# Mutating a minibinder against a response regulatory domain protein

The target is a response regulatory domain-containing protein from the Bacteroidota/Chlorobiota group. Its site spans helices and neighbouring loops, mixing nonpolar side chains with charged and polar ones.

Target sequence, possibly one domain of the protein: MSKDTVLVVEDDQLLREVIEDLLQIYEIKVKTVGSSIEADAWLEAHIPDIIICDLFLPTESGIQWLNKVSDRLIKRNSSVILLSADHQRTDEMLKDGPISPLVKHQLKKPFKNDELVRLINLLQVNT

Starting minibinder, 68 residues: MSVEERLKKYIKKMPDKYTKEEAYFLLQLVIDVAEEQKKRGKKSFFASEDFLKSAEELKKEYLKLLNQ

Here is the predicted structure of the unmutated complex.
Amino acid sequence: MSKDTVLVVEDDQLLREVIEDLLQIYEIKVKTVGSSIEADAWLEAHIPDIIICDLFLPTESGIQWLNKVSDRLIKRNSSVILLSADHQRTDEMLKDGPISPLVKHQLKKPFKNDELVRLINLLQVNT
Amino acid sequence: MSVEERLKKYIKKMPDKYTKEEAYFLLQLVIDVAEEQKKRGKKSFFASEDFLKSAEELKKEYLKLLNQ
Repeated sequence: MSKDTVLVVEDDQLLREVIEDLLQIYEIKVKTVGSSIEADAWLEAHIPDIIICDLFLPTESGIQWLNKVSDRLIKRNSSVILLSADHQRTDEMLKDGPISPLVKHQLKKPFKNDELVRLINLLQVNT
Repeated sequence: MSVEERLKKYIKKMPDKYTKEEAYFLLQLVIDVAEEQKKRGKKSFFASEDFLKSAEELKKEYLKLLNQ
């Protein structure tokens, strides 16, 4: 299966669609989902090289969900990019959780398109 | 439905769905993606000049609201 696939977990449909369009322009394989439930279903058959996950999802925090699925991500050495609003604090939320070593970057909203693409390219080159 | 038609639907709902800061961010992001598509000549992600003008105009309206 594709090992360069980026999984995006983002509940805002406009942001999700814009990110998908952006990554397709740069020929980055991408799967977008709007919830942890949809992400769980996709992960049954796929493991992403990079996961971009919003801190807040409809039913749980993104970090709580990432910790629940961390075993598969750790086994593949997947990289995690967190999406956060400017006022959010992630260091306390990550403390002592199994996903913490895989979190490579935090992308704060508002972010620029070139910032997201640059982070993905850096992570894919270094794997 | 085309990418432009999908984006128009979501942009139309912005006043009810987003804060002014969120709307400004999302509009700038949409405009940047459309300009990158145009720059690269990607036909599968085409955005019309009319759409871009409308998005820029709306972004400026949100910027004025944020600067009050």

All structures and binding outcomes here come from computation, not from measurement. Each variant is made from the parent, the best design so far, and compared with it. Residues belong to the binder unless marked as the target's.

1. What do Arg6Ile and Leu29Phe do together? Prediction: They are expected to hurt greatly. In the parent, Arg6 in helix 1 forms a salt bridge with target Glu17, and Leu29 in helix 2 lies against target Val18, Phe111 and Asn113. The variant cannot be placed reliably on the target, so lost charge pairing and crowding are only possible explanations.

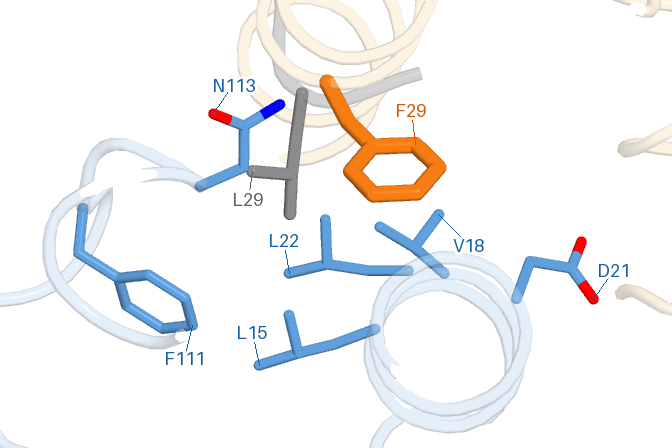
Leu29Phe near target Val18, Phe111 and Asn113, with the old side chain gray, the new one orange and target residues blue. Only one of the repeated predictions is pictured each time, with dashes for its possible hydrogen bonds; some don't hold up in repeat predictions, and the text doesn't count them.

2. How does Ser44Arg fare? Prediction: It is expected to help greatly, and this variant becomes the parent. Neither serine nor arginine at this loop position keeps a steady contact with the target. Val33 gains packing against target Val18, but the contacts do not readily explain so large an effect.

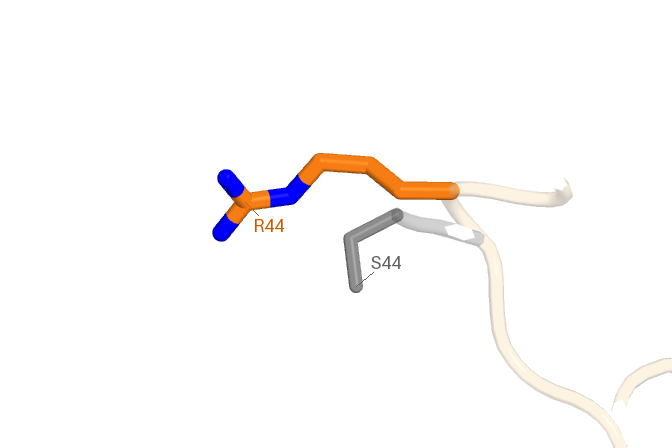
Ser44Arg, with no target residue close enough to draw.

3. What follows from Phe25Trp with Leu66Ile? Prediction: The pair is predicted to be advantageous, and both mutations join Arg44 in the parent. Trp25 in helix 2 keeps phenylalanine's contacts with target Leu15, Lys109, Pro110 and Phe111, and adds a hydrogen bond to the backbone of target Phe111. Position 66 in helix 3 makes no lasting contact either way. Tryptophan's ring NH, a donor phenylalanine lacks, may explain the gain, but neither mutation is tested alone and other contacts shift, with Leu7 now meeting target Glu17.

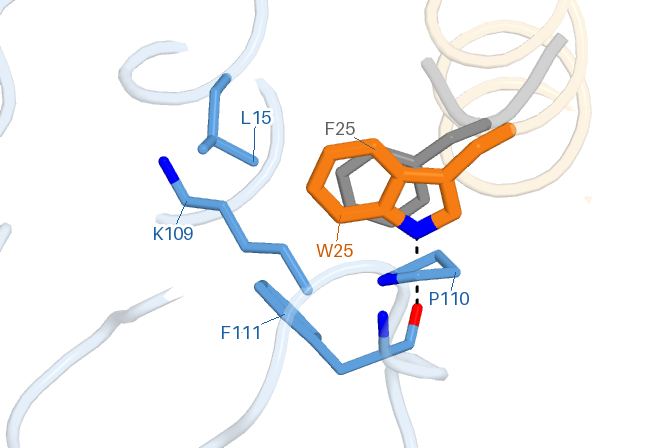
Phe25Trp beside target Leu15, Lys109, Pro110 and Phe111.

4. What is the effect of Asp32Asn? Prediction: It is predicted to be very damaging. Both side chains only graze target Asn113 from helix 2. Nearby Leu29 trades its backbone hydrogen bond with that residue for packing and loses target Lys112. The negative charge may help position this stretch near the target's lysine.

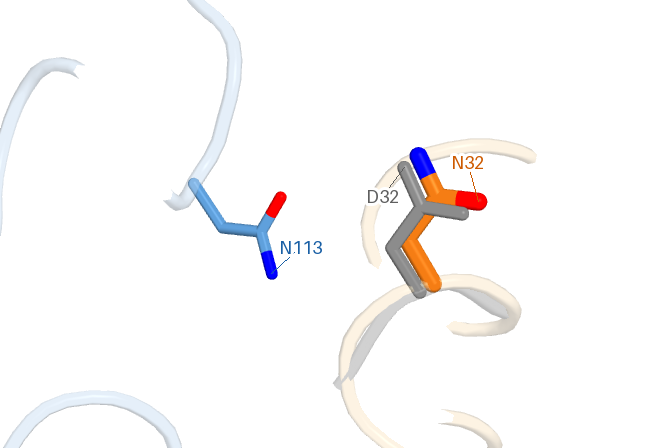
Asp32Asn beside target Asn113.

5. How do Phe46Met and Lys64Asp compare with the parent? Prediction: Together they are expected to hurt badly. Loop residue 46, previously without a steady contact, now brushes target Asp21, while position 64 in helix 3 stays off the interface. Lys17 loses its salt bridge to target Asp12 and Leu7 leaves target Glu17, suggesting an indirect effect.

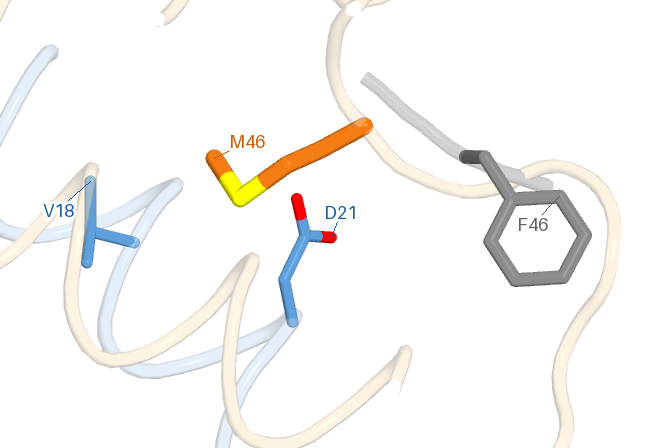
Phe46Met near target Val18 and Asp21, with the old binder laid onto the new pose.

6. What happens with Arg6Glu and Leu29Gln? Prediction: This combination is predicted to be severely damaging. Glu6 gives up the salt bridge to target Glu17, whose charge it now shares. Gln29 hydrogen-bonds to target Asn113 but loses leucine's packing against target Val18 and Lys112, and the binder shifts. Either the reversed charge or the lost nonpolar contact could be responsible.

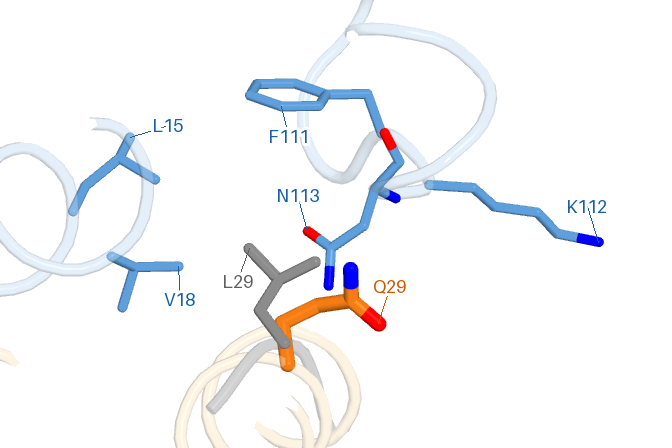
Leu29Gln among target Val18, Phe111, Lys112 and Asn113.

7. What about Met14Leu with Phe46Met? Prediction: They are expected to hurt considerably. Position 14 in helix 1 loses its faint contact with target Leu14, and Met46 finds no steady partner. Leu29 also loses its hold on target Lys112 and Asn113, so the mutations may alter how the helices sit.

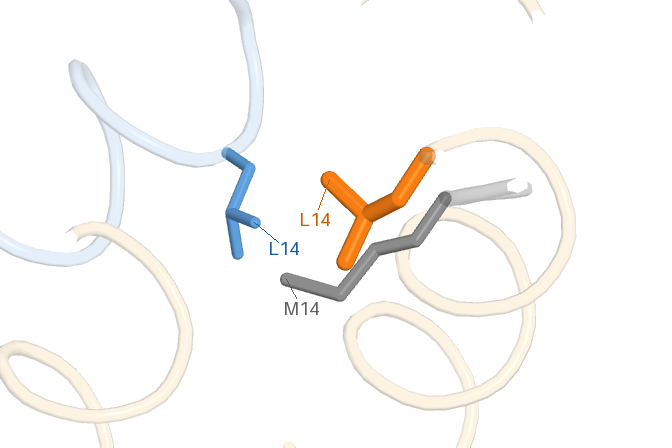
Met14Leu beside target Leu14.

8. How does the pair Tyr10His and Arg40His fare? Prediction: It is predicted to be damaging. His10 in helix 1 still lies against target Gln13 and Leu14, but a hydrogen bond replaces tyrosine's packing on target Glu17. In helix 2, position 40 moves from target Tyr26 to target Ile25. Either shorter side chain may cover its patch less well.

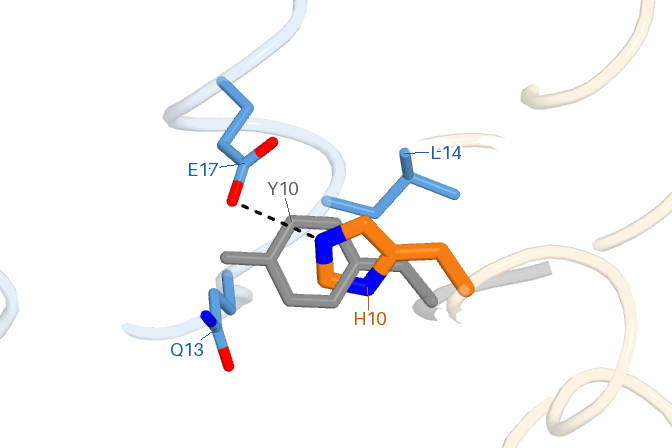
Tyr10His beside target Gln13, Leu14 and Glu17.

9. What does Leu7Phe do? Prediction: This mutation is expected to hurt greatly. The helix 1 side chain leaves target Glu17 for target Leu14 and Val18, while Tyr10 gains hydrogen bonds to target Gln13 and Glu17. These contacts look favorable and do not explain the result; perhaps the rigid ring fits poorly.

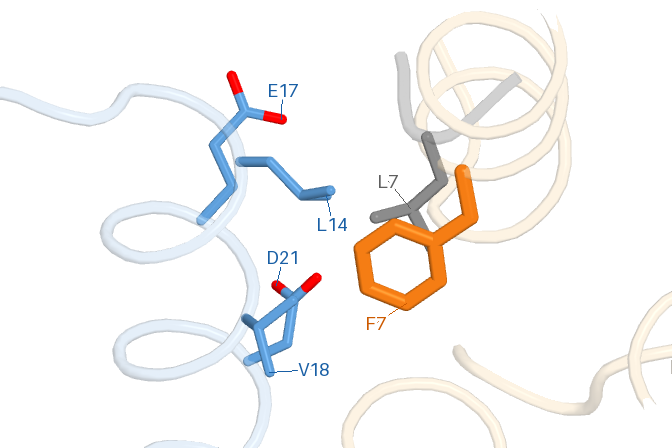
Leu7Phe among target Leu14, Glu17, Val18 and Asp21.

10. What comes of Tyr10Glu with Phe46Met? Prediction: The two are expected to hurt. Glu10 keeps contact with target Gln13 and Leu14 but not target Glu17, which may repel it. Met46 has no steady target contact, and Leu29 loses target Lys112 and Asn113. This variant cannot separate the two mutations' effects.

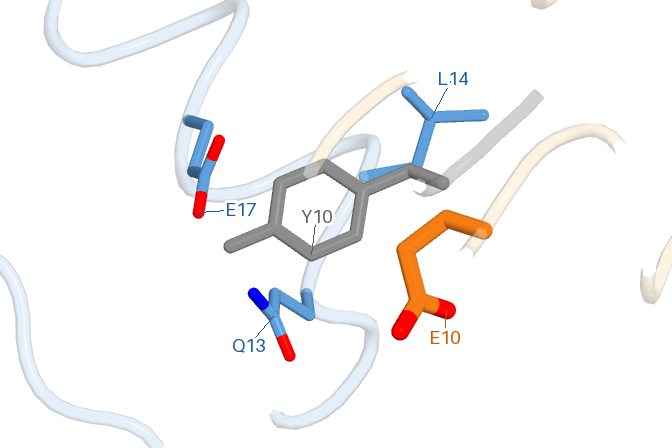
Tyr10Glu beside target Gln13, Leu14 and Glu17.

11. How does Met14Leu fare alone? Prediction: It is predicted to be highly damaging. Both side chains just brush target Leu14, and the only contact change is new packing of Glu36 against target Ile25. The contacts leave this unexplained, though flexible methionine may suit the binder's own packing better than branched leucine.

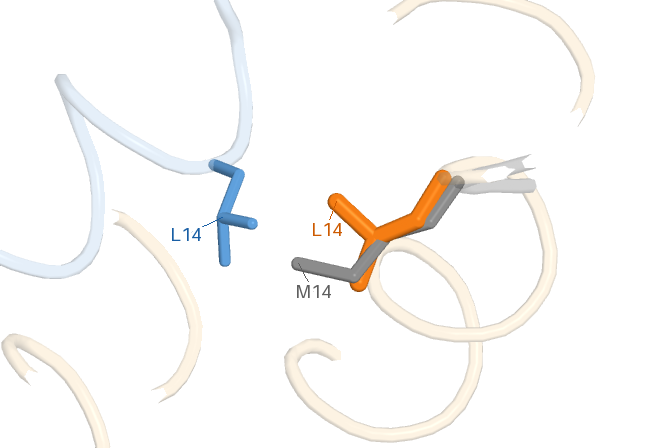
Met14Leu near target Leu14.

12. What is the effect of Arg6Ser? Prediction: It is expected to hurt severely. Serine only grazes target Gln13, and the salt bridge to target Glu17 disappears, along with the packing of Leu7 and Tyr10 on that residue. A new bridge from Arg44 to target Asp21 does not compensate. Long, positive arginine probably anchors helix 1 here.

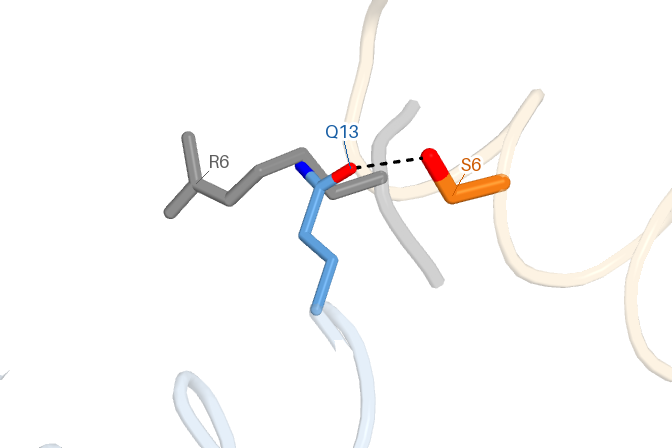
Arg6Ser near target Gln13, with the old binder laid onto the new pose.

13. What do Tyr10Leu and Trp25Thr do together? Prediction: The pairing is predicted to be very damaging. Leu10 keeps target Gln13 and Leu14 but loses target Glu17. Thr25 retains only target Pro110, giving up the rest of tryptophan's packing and its hydrogen bond. Removing two aromatic rings probably leaves the site poorly covered, though each one's share is unknown.

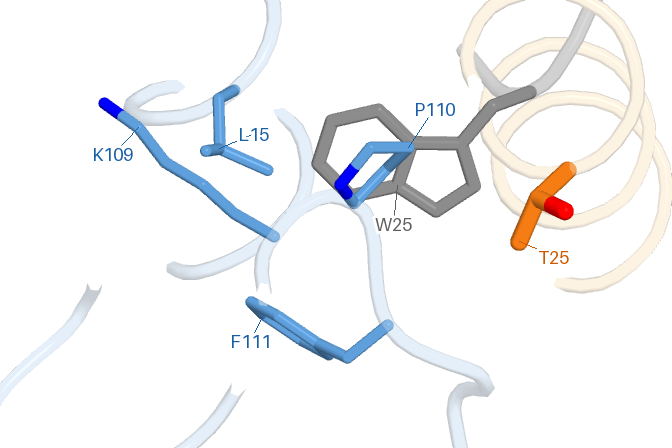
Trp25Thr beside target Leu15, Lys109, Pro110 and Phe111.

14. What does Phe46Met do by itself? Prediction: It is expected to hurt greatly. Met46 packs against target Val18, where phenylalanine has no steady contact, but Tyr10 loses target Glu17. The ring may support the binder's shape. This mutation could account for much of the harm in variants 5, 7 and 10, although the milder result with Tyr10Glu cautions against blaming its partners.

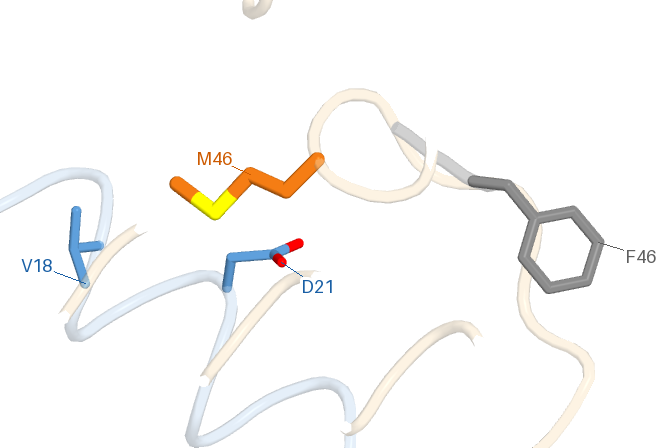
Phe46Met near target Val18 and Asp21, with the old binder laid onto the new pose.

15. How does Phe51Tyr compare with the parent? Prediction: The added hydroxyl is predicted to be strongly damaging. Neither ring steadily contacts the target from helix 3, yet Leu7 loses target Glu17 and Leu29 loses its backbone hydrogen bond to target Asn113. A polar group may disturb packing within the binder.

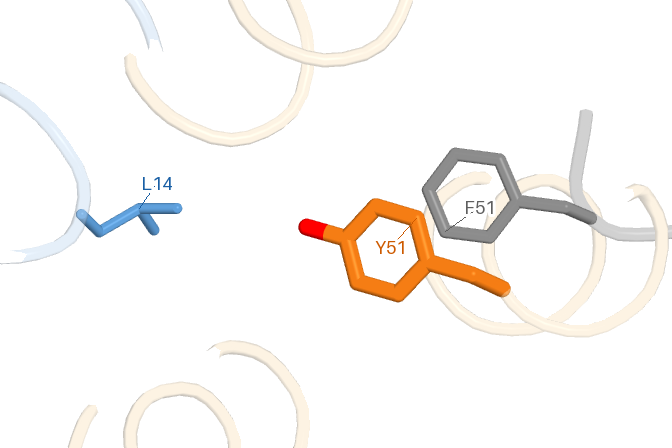
Phe51Tyr with target Leu14.

16. What follows from Tyr18Lys? Prediction: It is expected to hurt badly. Tyr18, in a loop, both rests against and hydrogen-bonds to target Asp12. Lysine could pair with that acid in principle, but makes no steady contact, and Tyr10 loses target Gln13 and Glu17. Ring shape and hydroxyl placement seem to matter more here than opposite charge.

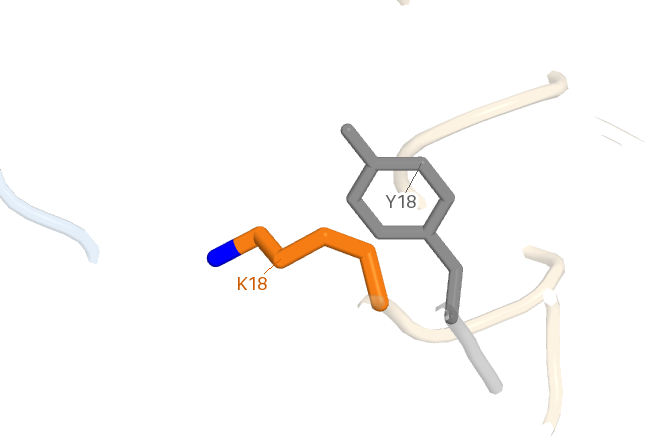
Tyr18Lys, with the old binder laid onto the new pose and no target residue close enough to draw.

17. What happens with Leu26Val? Prediction: This change is predicted to be severely damaging. Leu26 in helix 2 spans target Leu14 and Leu15, whereas valine reaches only the former. Leu7 and Tyr10 also lose target Glu17. Valine is probably too short for this nonpolar patch, and it generally suits helices less well.

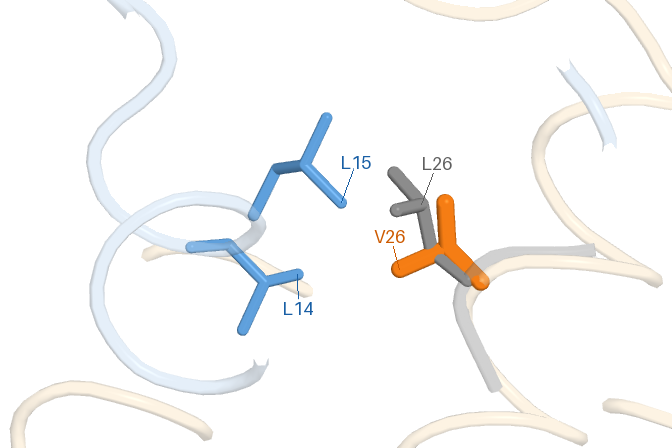
Leu26Val beside target Leu14 and Leu15.

18. How do Met14Leu and Pro15Leu fare together? Prediction: They are expected to hurt greatly. The binder's Leu14 packs against target Asp12 instead of brushing target Leu14, while position 15 stays off the interface. Lys17 loses its salt bridge to target Asp12. Replacing proline may reshape the end of helix 1, but Met14Leu is already very damaging alone in the predictions.

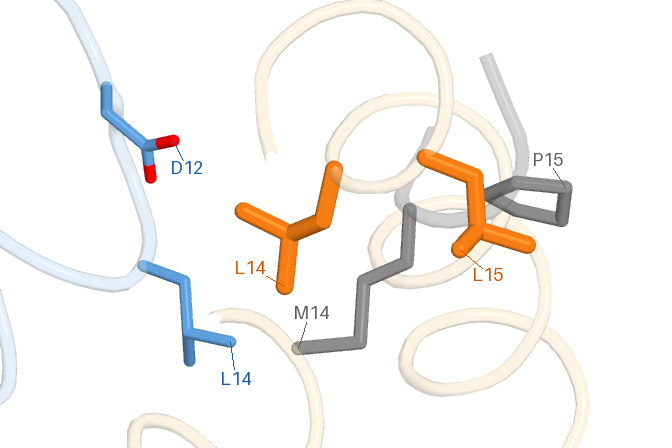
Met14Leu and Pro15Leu near target Asp12 and Leu14, with the old binder laid onto the new pose.

The best design is variant 3, carrying Phe25Trp, Ser44Arg and Leu66Ile. It is predicted to be far better than the start, and its interface is modelled with confidence.

Final sequence: MSVEERLKKYIKKMPDKYTKEEAYWLLQLVIDVAEEQKKRGKKRFFASEDFLKSAEELKKEYLKLINQ

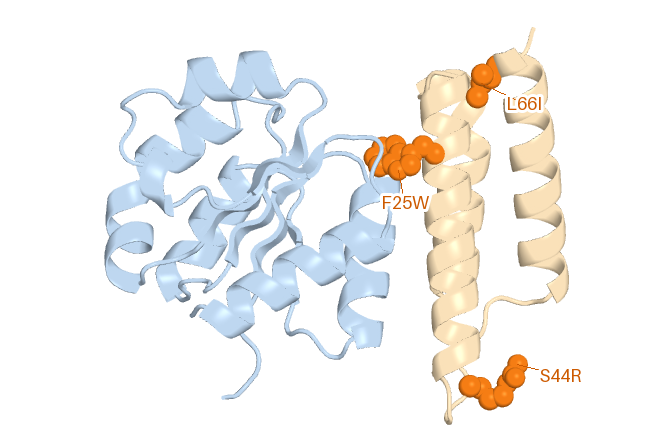
The final complex, with the target pale blue, the binder pale orange and side chains that differ from the start as orange spheres.

The predictions favor a nonpolar centre on helix 2: tryptophan at 25 against target Leu15 and the target's Lys109 to Phe111 loop, leucine at 26 across target Leu14 and Leu15, and leucine at 29 against target Val18 and Lys112. Val33, Glu36, Gln37 and Arg40 extend this face over target Asp21, Leu22, Ile25 and Tyr26, though none is tested alone.

At the acidic edge, they favor positive Arg6 with Leu7 and Tyr10 around target Glu17, and Tyr18 with Lys17 at target Asp12. They also favor keeping Met14, Asp32, Arg44, Phe46 and Phe51, despite little direct contact. They argue against shortening Arg6 or Leu26, enlarging Leu7, exchanging Tyr18 for lysine, and assuming that a conservative mutation or an extra contact is harmless.